# Minibinder variants against an Actinomycetota ferredoxin

Target, ferredoxin from Actinomycetota: MTYVIGKECVDVVEKSCMQECPVDCIYEGARSMYINPDECVDCGACKLACRVEAIYWEGDLPEDELAHLADNAAFFEQVLPGRDAPLGTPGGASTVGRIGVDTPMVAGMPANESSNHRPENR

Starting binder, 68 residues: NFLKGYKSITYKDFLKEIKKYYRSGRLRELMSKENYEEMKSYFKKHMSKELYKMFIRVFKKMKKKLNQ

The site centres on the target's loop from Pro37 to Gly44, which mixes acidic side chains, accessible backbone and nonpolar surface at Val41 and Cys43. Around it lie the target's Pro22 and Val23, a helix carrying Ala45, Lys47 and Leu48, and Trp57 on a strand. The binder meets this surface with helices 1 and 4.

All structures and changes in binding described here come from computer prediction, with no laboratory measurement. Each candidate is compared with its parent, the best design up to that point.

## 1. V58L

Binder Val58, on helix 4, rests against target Cys43. With leucine there, predicted affinity is much higher, and this candidate becomes the parent. Leu58 reaches target Val41 as well as Cys43, which may seat the helix better. Binder Tyr11 and Met54 also gain contact with target Leu48, while binder Lys19 loses a hydrogen bond and Arg57 a salt bridge.

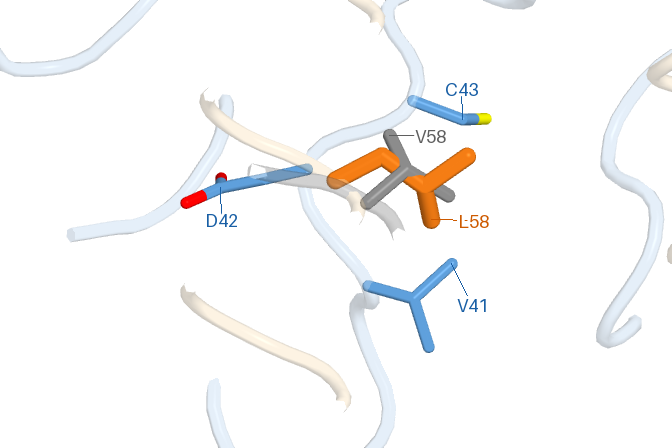
V58L beside target Val41, Asp42 and Cys43, with the old side chain gray, the new one orange and target residues blue. Here and below, any dashes link polar atoms that lie close in one sampled model; only those that persist from model to model count as bonds in the text.

## 2. K65L

Binder Lys65, further along helix 4, hydrogen-bonds to the backbone of target Asp38 and lies against Val41. The mutation is predicted to weaken binding greatly. Leucine only grazes the loop and its side chain cannot donate a hydrogen bond, so this acidic stretch probably prefers a positive, polar partner.

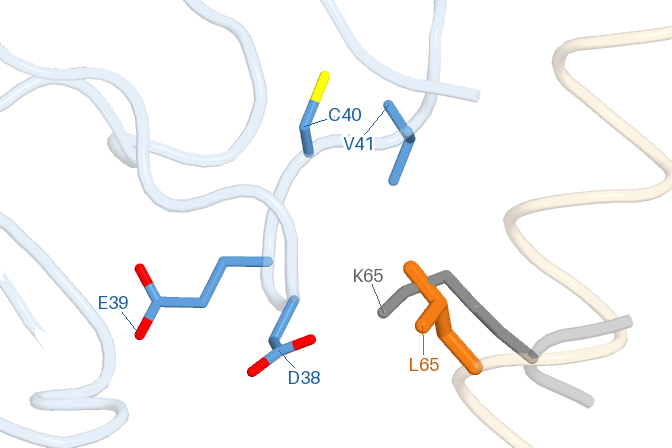
K65L near target Asp38, Glu39, Cys40 and Val41.

## 3. R57F

Binder Arg57, on helix 4, leans on target Trp57. The phenylalanine candidate is expected to be a much weaker binder. It has no reliable modelled placement, so contacts cannot explain the drop, though losing a positive charge near target Asp42 may contribute.

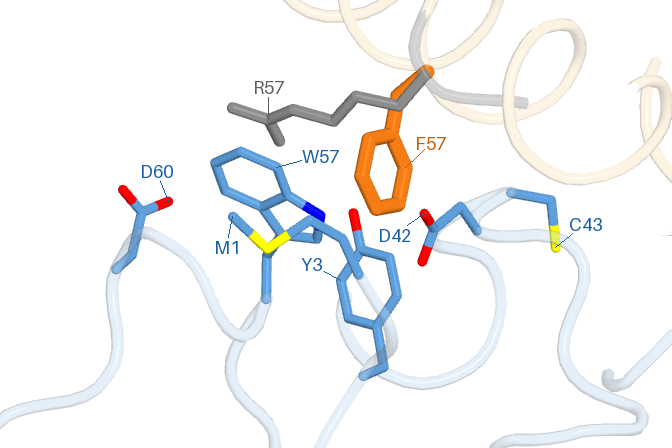
R57F overlaid on the parent's pose, near target Tyr3, Asp42 and Trp57.

## 4. M31L/L58S/K65R

Binder Met31, on helix 2, has no consistent target contact. Leu58 touches target Val41 and Cys43, and binder Lys65 bonds to the backbone of target Asp38. Together the mutations are predicted to strengthen binding, and all three carry forward in the new parent.

Leu31 stays out of the interface. Ser58 hydrogen-bonds to the backbone of target Val41 while still touching Cys43, and Arg65 bonds to the backbone of target Asp38, Glu39 and Cys40. A small hydroxyl and a broad guanidinium group plausibly suit this loop's backbone, but the gain cannot be assigned to any one mutation.

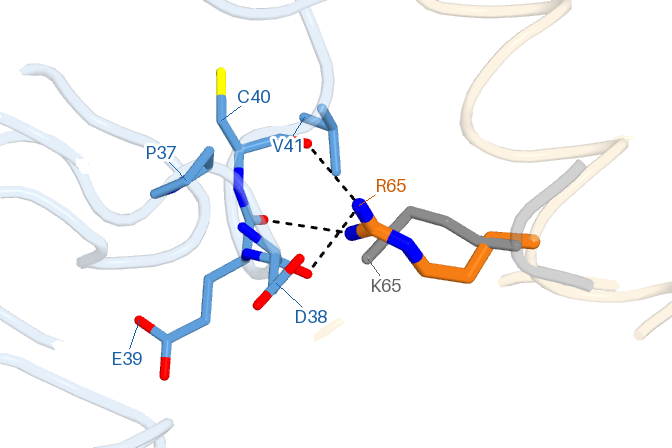
K65R beside the target loop from Pro37 to Val41.

## 5. Y11R/K19R/R65K

On binder helix 1, Tyr11 bonds to the backbone of target Cys43 and touches Leu48, while Lys19 meets target Pro22. Binder Arg65 holds the acidic loop. Predicted affinity is far lower, and the binder's position becomes uncertain. Losing the tyrosine ring or the arginine's hydrogen bonds could be responsible.

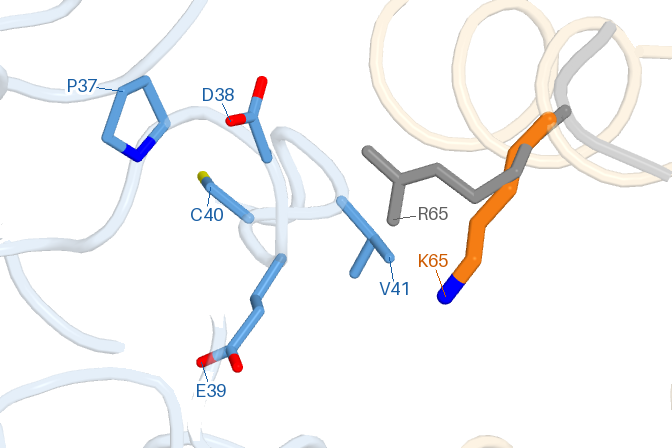
R65K overlaid on the parent's pose, beside target Pro37 to Val41.

## 6. M54V

Binder Met54, on helix 4, lies across target Gly44, Lys47 and Leu48. Valine is expected to make a weaker binder. It only brushes target Tyr3, Asp42 and Cys43, suggesting that a short, branched side chain cannot span the gap to the target's helix.

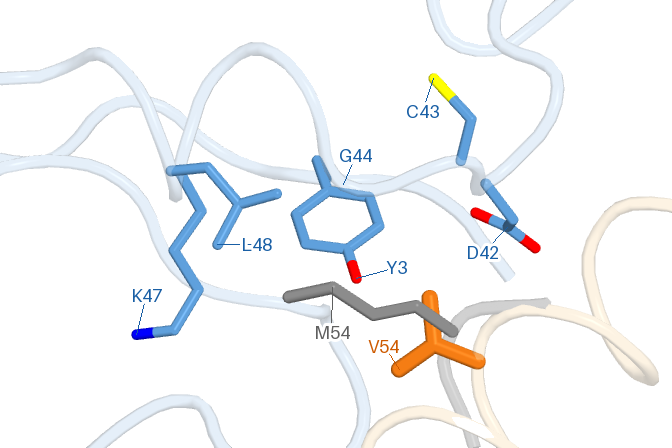
M54V with target Cys43, Gly44, Lys47 and Leu48.

## 7. E50D/R57V/S58P

On binder helix 4, Glu50 skims target Lys47, Arg57 contacts target Trp57, and Ser58 bonds to the backbone of target Val41. This set is predicted to weaken binding sharply. The binder shifts, losing the Trp57 contact, and Pro58 touches the loop without serine's hydrogen bond. Proline may also distort the helix, though its effect is not isolated.

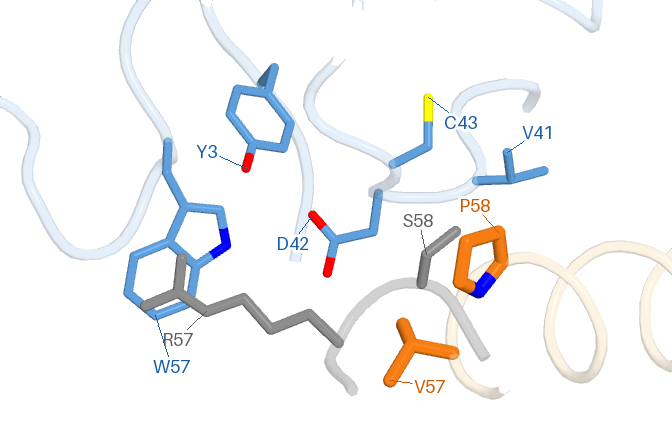
S58P and R57V near target Val41, Asp42, Cys43 and Trp57.

## 8. R23V/E50I/R65Q

In the parent, binder Arg23 has no lasting target contact, Glu50 just reaches target Lys47, and Arg65 bonds to the acidic loop. Predicted affinity is much lower, with no dependable arrangement of the complex. Glutamine is shorter than arginine and uncharged, which makes R65Q a plausible but unproven cause.

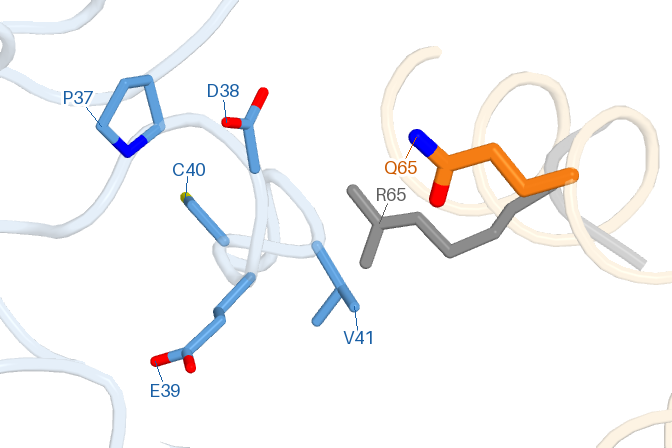
R65Q placed on the parent's pose, near target Asp38, Glu39 and Cys40.

## 9. K12I/L15G/R57A

Binder Lys12 grazes target Glu20, Leu15 covers target Cys43 and Ala45, and Arg57 meets target Trp57. A far weaker binder is expected, and its placement is unresolved. Glycine removes a nonpolar side chain and may loosen helix 1, while alanine lacks arginine's reach and charge; either could matter.

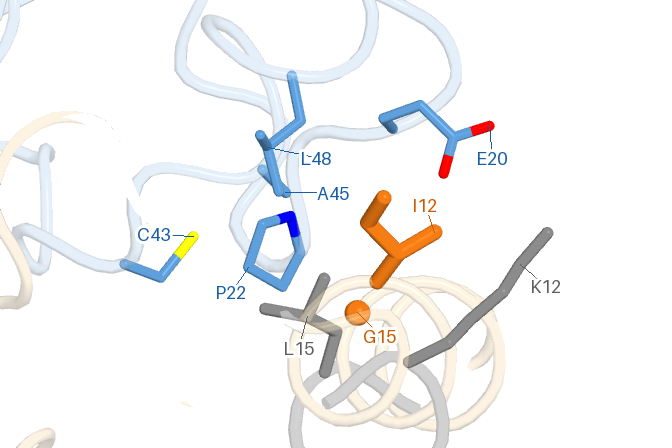
L15G and K12I near target Glu20, Pro22, Cys43 and Ala45.

## 10. I18S/S58L/K61E

Binder Ile18 sits against target Pro22, and Ser58 bonds to target Val41. Binder Lys61 hydrogen-bonds to the backbone of target Met1 and Cys40 and lies along Val41 and Asp42. The combination has much lower predicted affinity and yields no trustworthy pose. Repulsion between Glu61 and the acidic loop is one possible reason, entangled with the other mutations.

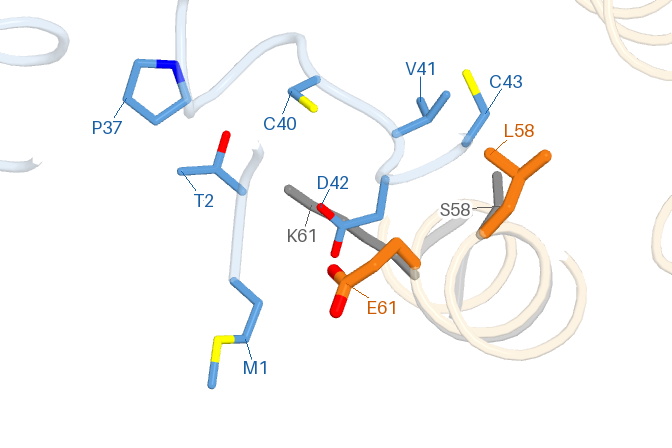
K61E and S58L overlaid on the parent's pose, near target Met1, Cys40, Val41 and Asp42.

## 11. M62V

Binder Met62, on helix 4, contacts target Val41. Valine is predicted to weaken binding substantially. It still touches Val41, and binder Lys61 even adds a hydrogen bond to the backbone of target Pro37, so the contacts do not explain the loss.

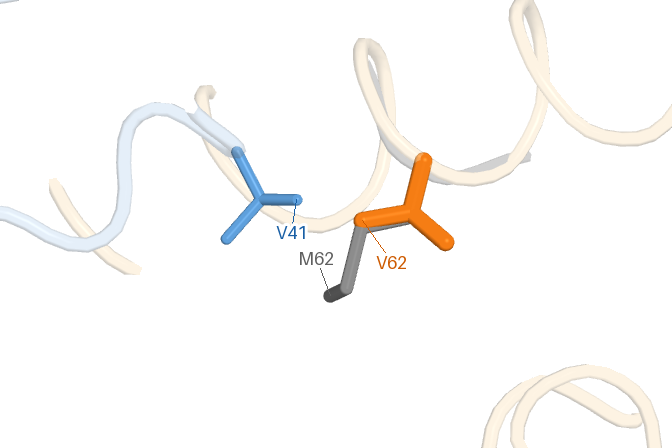
M62V next to target Val41.

## 12. S58M

Binder Ser58 bonds to the backbone of target Val41 and touches Cys43. With methionine, predicted affinity is far lower. Met58 contacts both residues but lacks the hydrogen bond. Binder Met54 also loses target Gly44 and Leu48, and Arg65 its bond to target Asp38, although binder Lys19 and Arg57 regain polar contacts. Since leucine improves on valine in candidate 1, the likely issue is how the side chain seats helix 4, rather than nonpolar character alone.

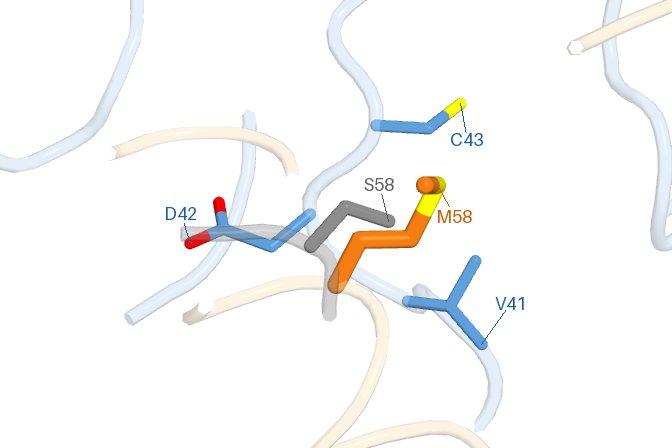
S58M beside target Val41, Asp42 and Cys43.

## 13. Y22I

Binder Tyr22, on helix 1, rests on target Val23. This candidate is expected to be a weaker binder. Isoleucine hardly reaches Val23, probably because it lacks the length and broad face of an aromatic side chain.

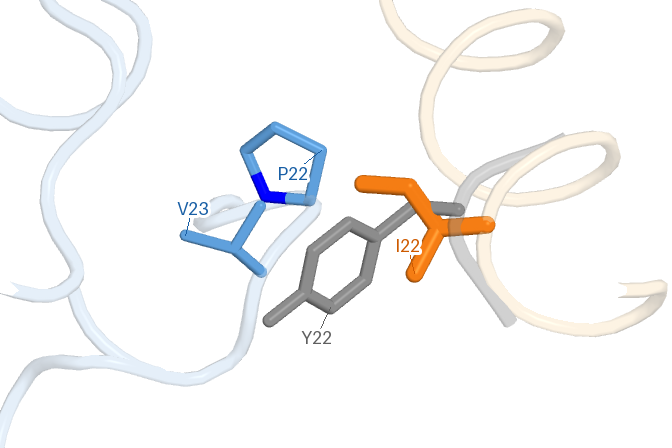
Y22I near target Pro22 and Val23.

## 14. Y22W

The same binder tyrosine, against target Val23, now becomes tryptophan. Predicted affinity is essentially unchanged, and the parent keeps Tyr22. Trp22 preserves the contact and extends to target Asp24, suggesting that either ring serves and the extra surface adds little.

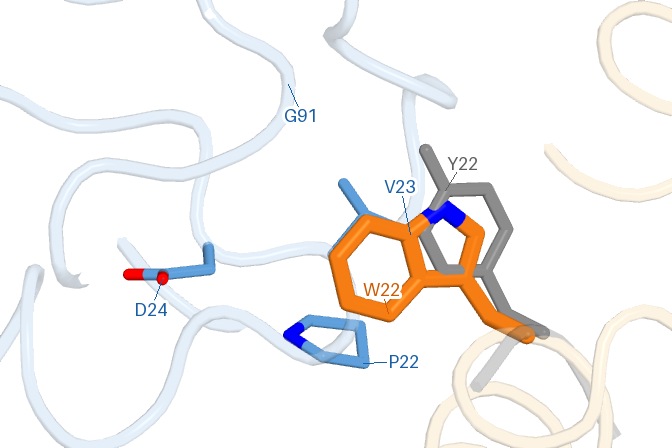
Y22W near target Pro22, Val23 and Asp24.

## 15. R65V

Binder Arg65 bonds to the backbone of target Asp38, Glu39 and Cys40. Replacing it alone with valine is predicted to weaken binding greatly. The complex is too uncertain to read contacts from, but as with K65L, the loss of a long, positive hydrogen-bond donor is the likely reason.

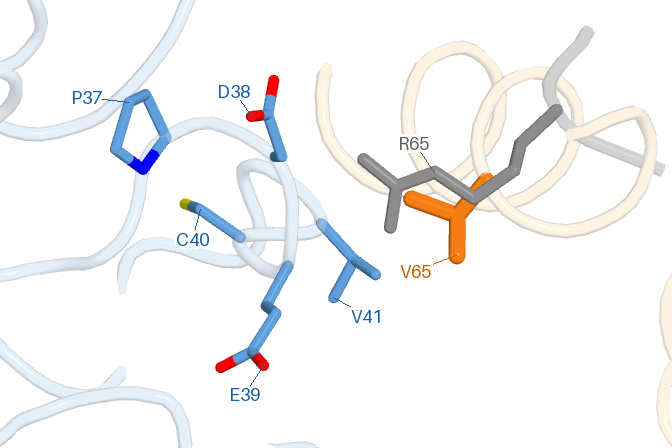
R65V superimposed on the parent's pose, beside target Pro37 to Val41.

## 16. Y22F/S32T/R65L

Binder Tyr22 touches target Val23, Ser32 sits in a binder loop without regular target contact, and Arg65 holds the acidic loop. The candidate is expected to be a much weaker binder, and no clear pose emerges. R65L is the likeliest cause given the other nonpolar replacements there, though its companions may contribute.

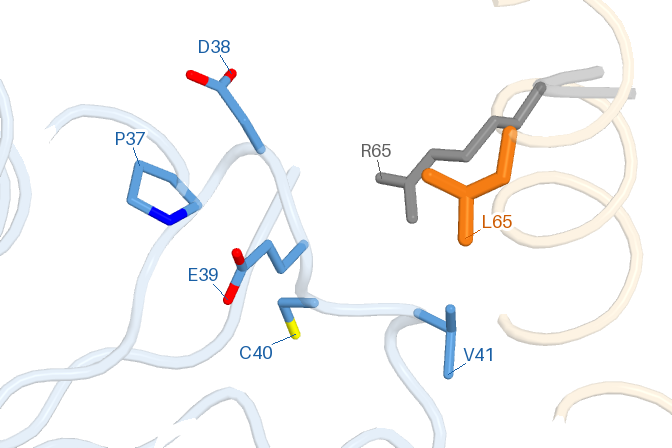
R65L overlaid on the parent's pose, near target Asp38, Glu39 and Cys40.

## 17. K19R/M54L/S58K

Binder Lys19 meets target Pro22, Met54 spans target Gly44, Lys47 and Leu48, and Ser58 bonds to target Val41. Predicted affinity is far lower, and the binder cannot be placed reliably. Lysine may be too long for serine's place, as S58M suggests, but the three effects cannot be separated.

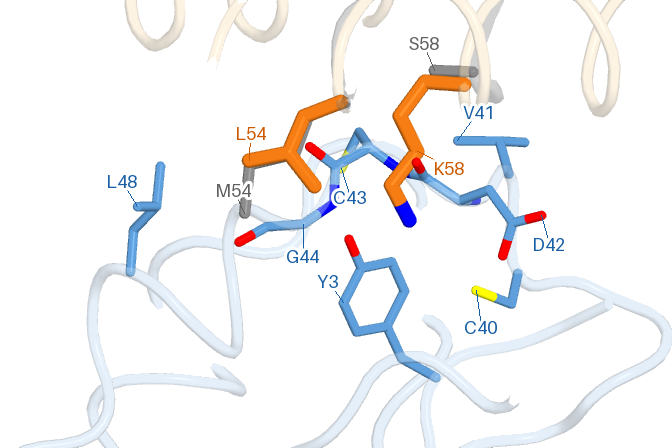
S58K and M54L placed on the parent's pose, near target Val41, Cys43, Gly44 and Leu48.

## The best design and what the target wants

Candidate 4 ranks best overall. It differs from the start by M31L/V58S/K65R and has much higher predicted affinity, with a confidently modelled interface.

Final sequence: NFLKGYKSITYKDFLKEIKKYYRSGRLRELLSKENYEEMKSYFKKHMSKELYKMFIRSFKKMKKRLNQ

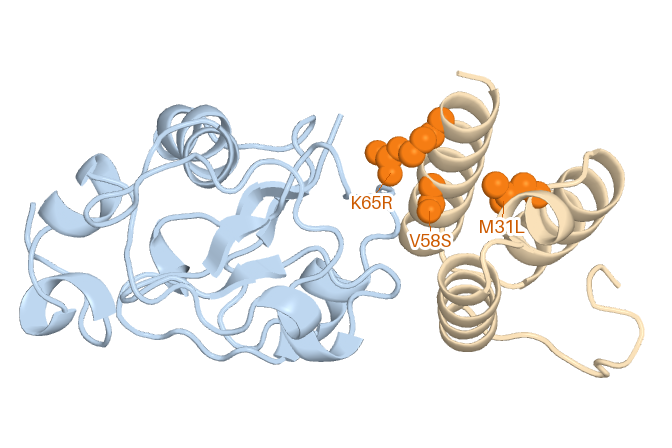
The whole final complex, with the target pale blue, the binder pale orange and side chains that differ from the start as orange spheres.

The predictions favor a binder whose helix 4 hydrogen-bonds to the backbone of the target's acidic loop, through a small polar Ser58 and long, positive Lys61 and Arg65. On the same helix, they prefer methionine to valine at 54, facing target Leu48, and at 62, facing target Val41, and arginine to phenylalanine at 57. On helix 1, they favor tyrosine or tryptophan at 22, against target Val23. Binder Tyr11, Leu15, Ile18 and Lys19 add packing, though these, like Lys61, are only changed in combination.

The clearest things to avoid are nonpolar residues at binder position 65, methionine at 58, phenylalanine at 57, and short, branched side chains at 22, 54 or 62. Combined mutations also argue, less directly, against negative charge facing the acidic loop and against glycine or proline within the contacting helices.